# Substitutions in a minibinder against a DUF1844 protein

The target was a DUF1844 domain-containing protein from Atribacterota, and the sequence used may represent one domain of it. Its site was a mostly helical surface of aliphatic and aromatic side chains, together with polar residues and parts of two loops.

Target sequence: MNEKNHEKIPPQKISDLGYYFLNVLQAKAWQYLGLLVHPENGETLVDLKEAHRAIDLFELIFENLKNDFAPSIKKEMEMHLTNLQLNYVEKVKKEGEQSEKK

Starting design, a 66-residue minibinder with two helices: SKKELKRALLELLEEDPKDQLKAVGIIYERRKKEGNEEEAKRLAKRMTRSIEEQFEYWKKEILKIN

Co-folded model of the target and the binder:
């Protein structure tokens, strides 16, 4: 009982909510890149506009909250962001070979 | 920016309870079919209240972002 402020578990912080949404957005990005099936119907759906939106939101949240994360979590999330961006660029390049010439 | 962060979190927060409430409905229907509708109603009400309380808590915390 030496810590009055420790009498209760501290309230969850915005960084905890951010971490939750980072995981949600990562899953959505992989699903819209066509690299993970949608759990609702088991189908693969490629939607590069939605993938890009999910990745941009991931980056926005991560860059604003990254210094509030434990070092291991920060490193993990930065790796995920990099992988998502690389796969997005590859998918856009592949689609551009079929679509942008038109 | 902190304004863009606030907007993004609010937008995501508005969508998250919809999925959770859908799951509550599925659990309610399963338990109702298992033979105790009154217990299923009480569980669904507790789960729904918890989802609503979490939403209000996080909404207030997000609105504190400058």

Each trial altered the running best, initially the starting design, and was compared with it. All structures and binding effects came from computation, not from measurement.

## 1. Positions 2 and 12

Substituting K to L at position 2 and L to W at position 12 gave a design that ranked far lower. In the binder's first helix, K2 had only grazed target N64, whereas L12 had rested against target F21 and L25. The variant could not be placed reliably on the target. Tryptophan may have been too bulky, but neither substitution was tested alone.

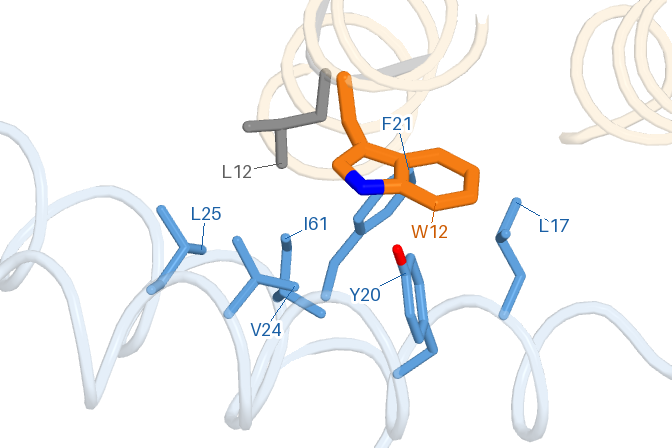
L to W at position 12, overlaid on the earlier pose, with the old side chain in gray, the new one in orange and target residues including F21, V24 and L25 in blue. Only one of the repeated predictions is pictured each time, with dashes for its possible hydrogen bonds; only those that persist from model to model count as bonds in the text.

## 2. Position 4

E to K at position 4 was predicted to be harmless, ranking about level with the running best. Both side chains lay against target L60 from the first helix, which suggested that this contact relied on their aliphatic stems more than on charge. The starting design was kept.

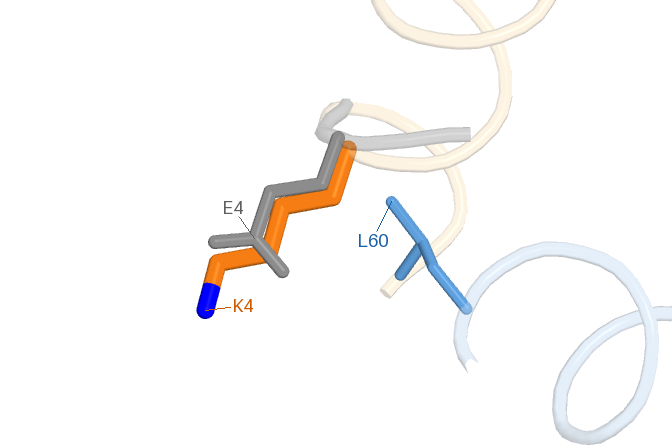
E to K at position 4, beside target L60.

## 3. Position 58

W to Q at position 58, in the second helix, was computed to be strongly unfavorable. The tryptophan had covered target Q12, K13, I14 and L17. Glutamine still met L17 and formed a hydrogen bond to Q12, but this apparently could not replace the broad surface of the indole ring.

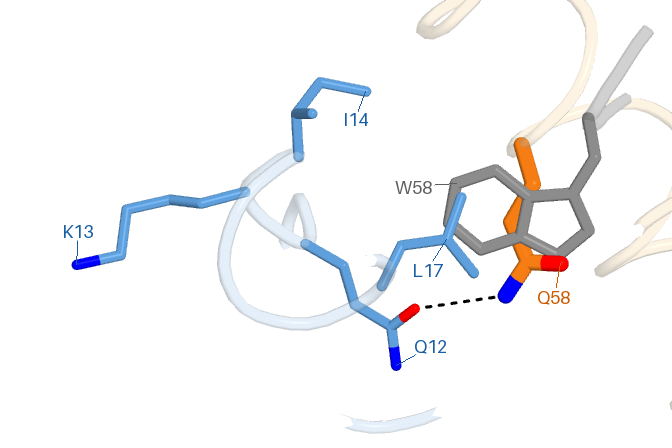
W to Q at position 58, with target Q12, K13, I14 and L17.

## 4. Positions 2 and 27

With K to N at position 2 and I to D at position 27, both in the first helix, the design ranked higher. N2 only brushed target N64, as lysine had, and neither residue at position 27 held a steady target contact. Elsewhere, binder E15 gained a salt bridge with target R53, which may have contributed. Contacts at the edited positions did not explain the gain, and neither substitution could be credited alone. Both were carried forward in the new running best.

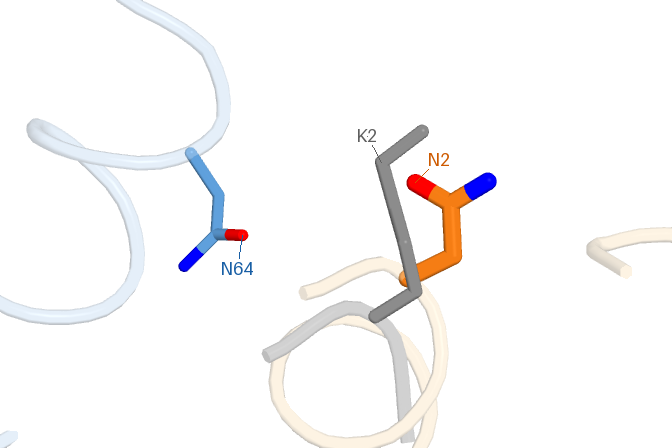
K to N at position 2, beside target N64.

## 5. Positions 12 and 15

The combination of L to Y at position 12 and E to K at position 15 was far inferior by the score. Binder L12 had sat against target F21, L25 and L57, and E15 had paired with target R53. No dependable pose emerged for the variant. A larger, more polar ring in a hydrophobic patch and a positive charge near arginine were both plausible causes.

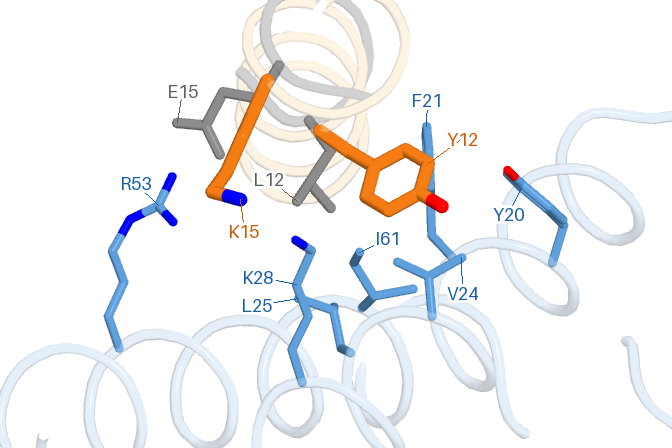
L to Y at position 12 and E to K at position 15, overlaid on the earlier pose, with target residues including F21, L25 and R53.

## 6. Position 16

D to F at position 16 was predicted to be very harmful. From the first helix, the aspartate had contacted target Y20 and F21 and formed a hydrogen bond to Y20. Phenylalanine touched both rings but lost the bond, suggesting that a polar partner for the tyrosine mattered more here than added hydrophobic surface.

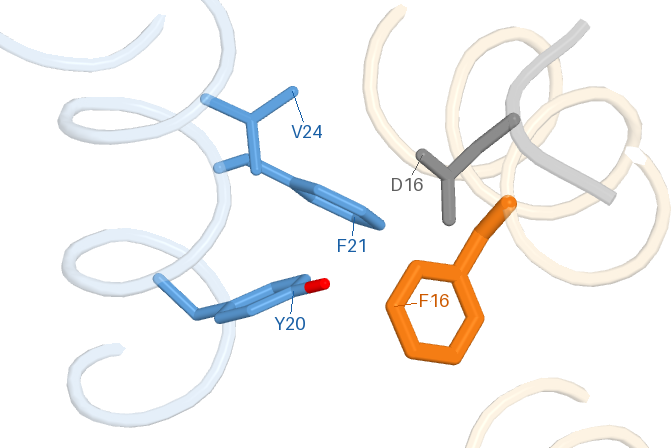
D to F at position 16, with target Y20, F21 and V24.

## 7. Positions 4 and 26

Pairing E to K at position 4 with I to V at position 26 lowered the ranking sharply. K4 retained only a marginal contact with target L60, and the shorter valine lost the contact that I26, in the first helix, had made with target loop residue E40. The backbone hydrogen bond from binder S1 to target N64 also disappeared. The neutral result of trial 2 cast suspicion on valine, but K4 had been tested there in a different background.

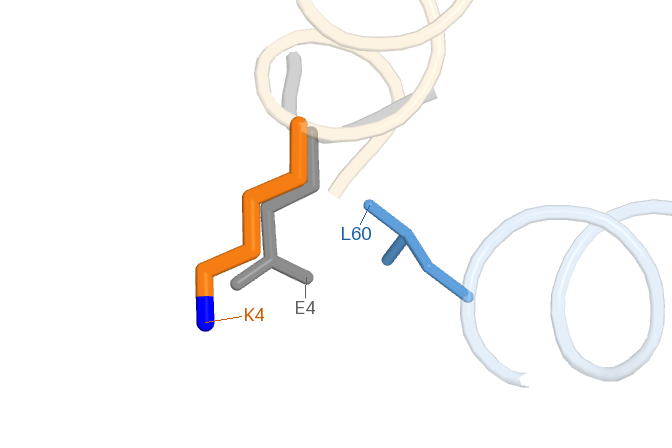
E to K at position 4, near target L60.

## 8. Position 65

I to F at position 65, in the binder's C-terminal loop, was computed to be unfavorable. Both residues leaned on target I14, so the contacts did not explain the decline. A branched aliphatic side chain may simply have fitted better than a flat ring.

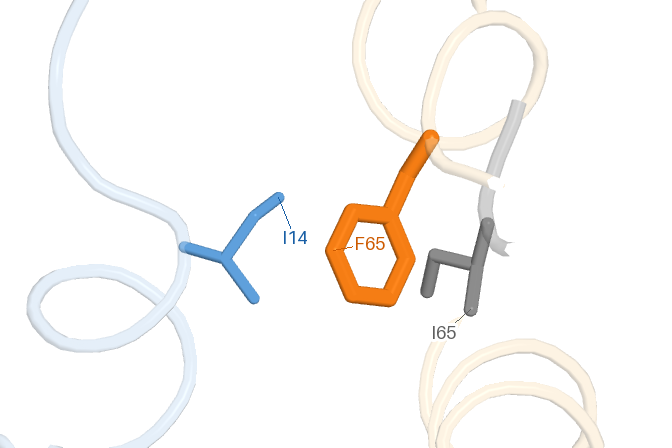
I to F at position 65, beside target I14.

## 9. Position 12

L to F at position 12 ranked far lower. Leucine had nestled against target F21, L25 and L57, whereas the variant had no reliable placement. Every design with an aromatic residue here had now fared badly, and this trial isolated the position. Because phenylalanine is also hydrophobic, size or shape was the likely problem.

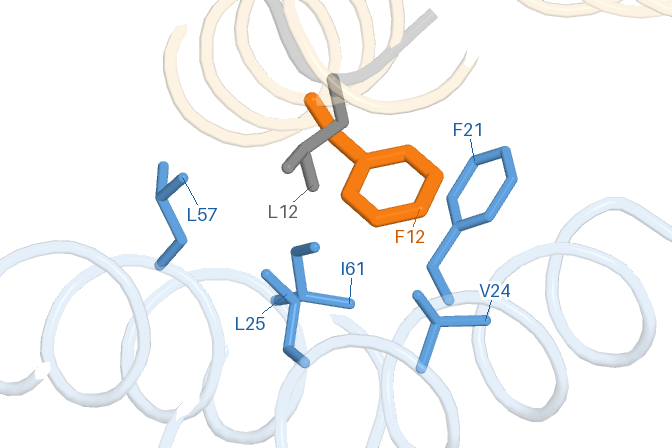
L to F at position 12, with target F21, V24, L25, L57 and I61.

## 10. Positions 20 and 55

Together, Q to N at position 20 and F to R at position 55 were predicted to be strongly harmful. Binder Q20, in the first helix, had formed a hydrogen bond to target Y20, and the shorter asparagine touched that residue without bonding. Position 55, in the second helix, had no lasting target contact in either form. The pose shifted, perhaps through the lost bond or through altered packing within the binder.

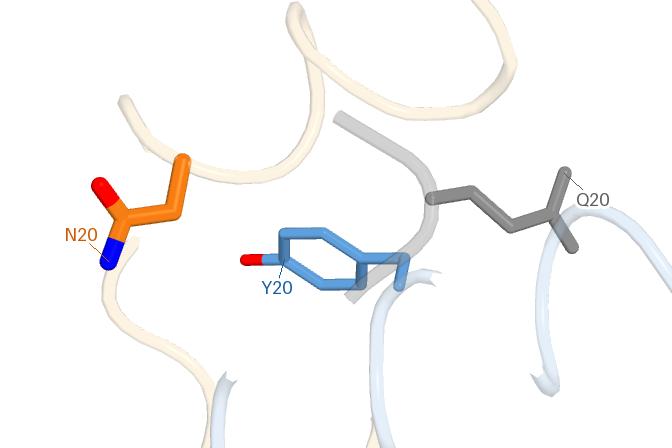
Q to N at position 20, beside target Y20, with the earlier binder overlaid on the new pose.

## 11. Positions 4 and 58

A design with E to W at position 4 and W to M at position 58 was markedly inferior by the score. Binder E4 had contacted target L60, and W58 had lain against target K13 and L17. The variant's pose was too uncertain to assign new contacts. A cost from losing the indole would agree with trial 3, although the bulk added at position 4 could also have mattered.

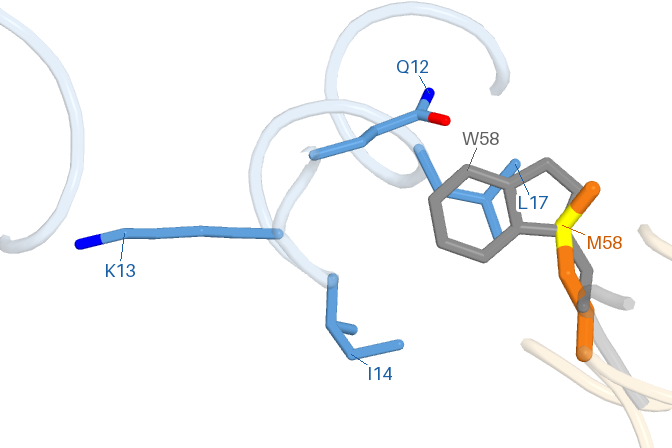
W to M at position 58, with target Q12, K13, I14 and L17.

## 12. Positions 1 and 11

S to H at position 1 with E to Y at position 11 ranked much lower. At the binder's N terminus, the backbone hydrogen bond to target N64 gave way to a faint contact. In the first helix, Y11 met target L57 and formed a hydrogen bond to target R53, replacing the salt bridge made by E11. Binder E15 also lost its bridge to R53, and binder D19 came near the like charge of target E40. Poorer charge pairing was a plausible cause, but the two substitutions were not separated.

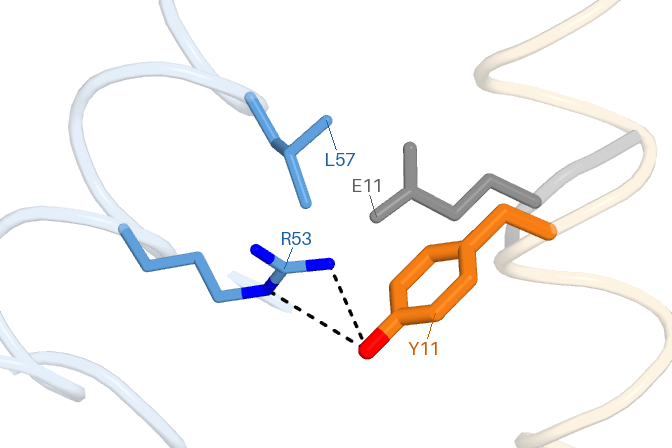
E to Y at position 11, with target R53 and L57.

## 13. Positions 1 and 20

Changing S to A at position 1 and Q to I at position 20 was computed to be highly unfavorable. Binder S1 and Q20 had formed hydrogen bonds to target N64 and Y20, respectively, and the variant had no trustworthy pose. Alanine could in principle keep a backbone bond, whereas an isoleucine side chain cannot form hydrogen bonds, but the share of each substitution remained unknown.

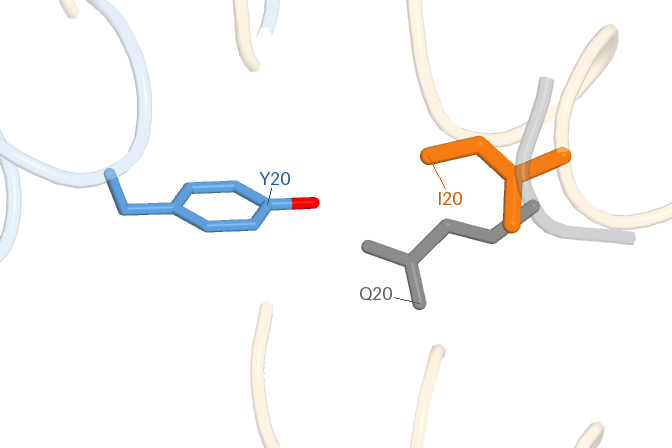
Q to I at position 20, overlaid on the earlier pose, beside target Y20.

## 14. Position 20

On its own, Q to M at position 20 was far inferior by the score. Methionine is similar in length to glutamine but lacks the amide, and it only skimmed target Y20 where glutamine had formed a hydrogen bond. Taken with the asparagine and isoleucine variants, this suggested that the position needed both reach and a polar tip.

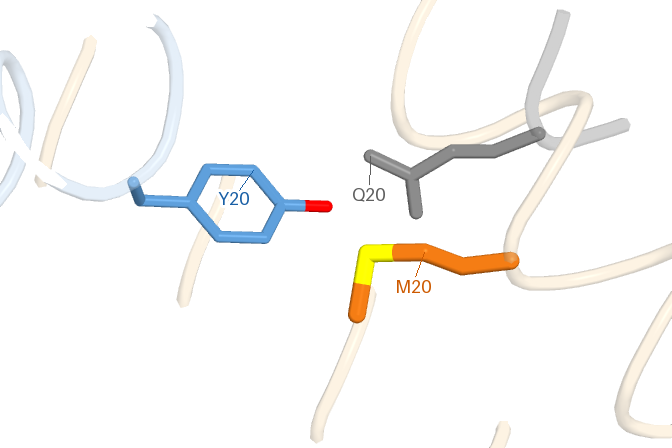
Q to M at position 20, beside target Y20.

## 15. Position 54

Q to F at position 54 was predicted to be helpful. The glutamine, in the second helix, had made no persistent target contact, whereas phenylalanine settled against target L17 and Y20. The ring probably extended the hydrophobic interface next to the patch covered by binder W58. This variant became the running best.

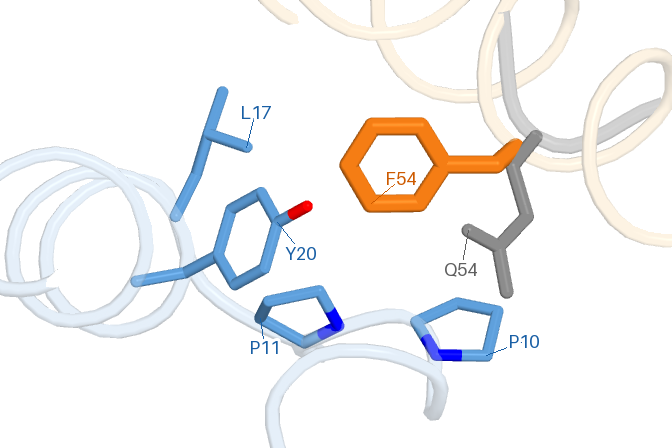
Q to F at position 54, with target P10, P11, L17 and Y20.

## 16. Position 58

W to L at position 58 ranked far lower. In the running best, the tryptophan had spanned target P11, Q12, K13, I14 and L17, while the leucine variant could not be positioned with confidence. Alongside the glutamine and methionine variants, this implied that a smaller side chain, even a hydrophobic one, could not stand in for the indole.

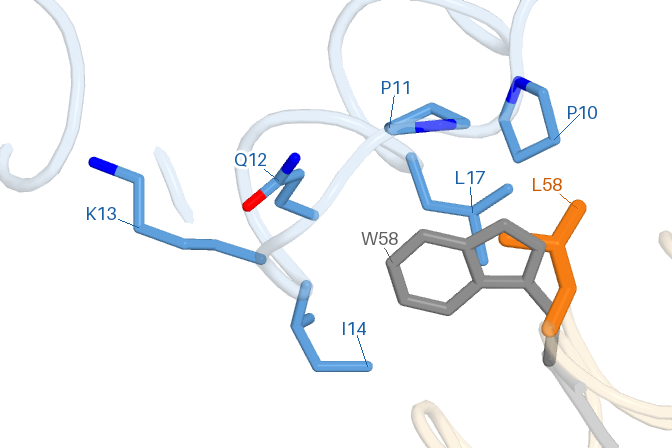
W to L at position 58, overlaid on the earlier pose, with target residues including P11, Q12, K13, I14 and L17.

## The final design and the target's preferences

The best design overall came from trial 15 and carried K to N at position 2, I to D at position 27 and Q to F at position 54. It ranked far higher than the starting design, and its interface was predicted with confidence.

Final sequence: SNKELKRALLELLEEDPKDQLKAVGIDYERRKKEGNEEEAKRLAKRMTRSIEEFFEYWKKEILKIN

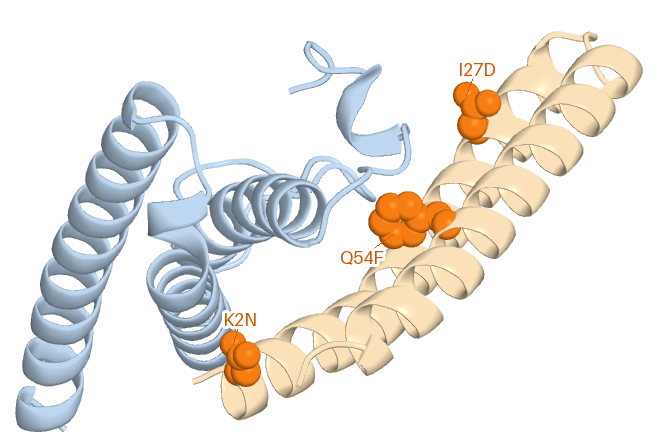
The whole final complex, with the target in pale blue, the binder in pale orange and the side chains that differ from the start as orange spheres.

On the binder's first helix, the predictions favored a leucine face, with L5, L9, L12 and L13 covering a patch formed mainly by target F21, L25, I61 and L65. Only position 12 of these was varied, and leucine outranked every design with an aromatic residue there. On the second helix, they favored large rings, with F54 against target L17 and Y20 and W58 across the stretch from target P11 to L17. Binder I62 and I65 added aliphatic contacts with target L17 and I14.

Around this core, the predictions favored matched polar partners. Binder D16 and Q20 formed hydrogen bonds to target Y20, and the S1 backbone bonded to target N64. Acidic side chains met the target's basic residues, E11 and E15 pairing with R53 and D19 with K28, although none of these bridges was tested in isolation. The changes to avoid, by these predictions, were aromatic bulk at position 12, phenylalanine at 65, a smaller residue at 58, nonpolar replacements at 16 or 20 and, less certainly, removal of the acidic residues facing target R53.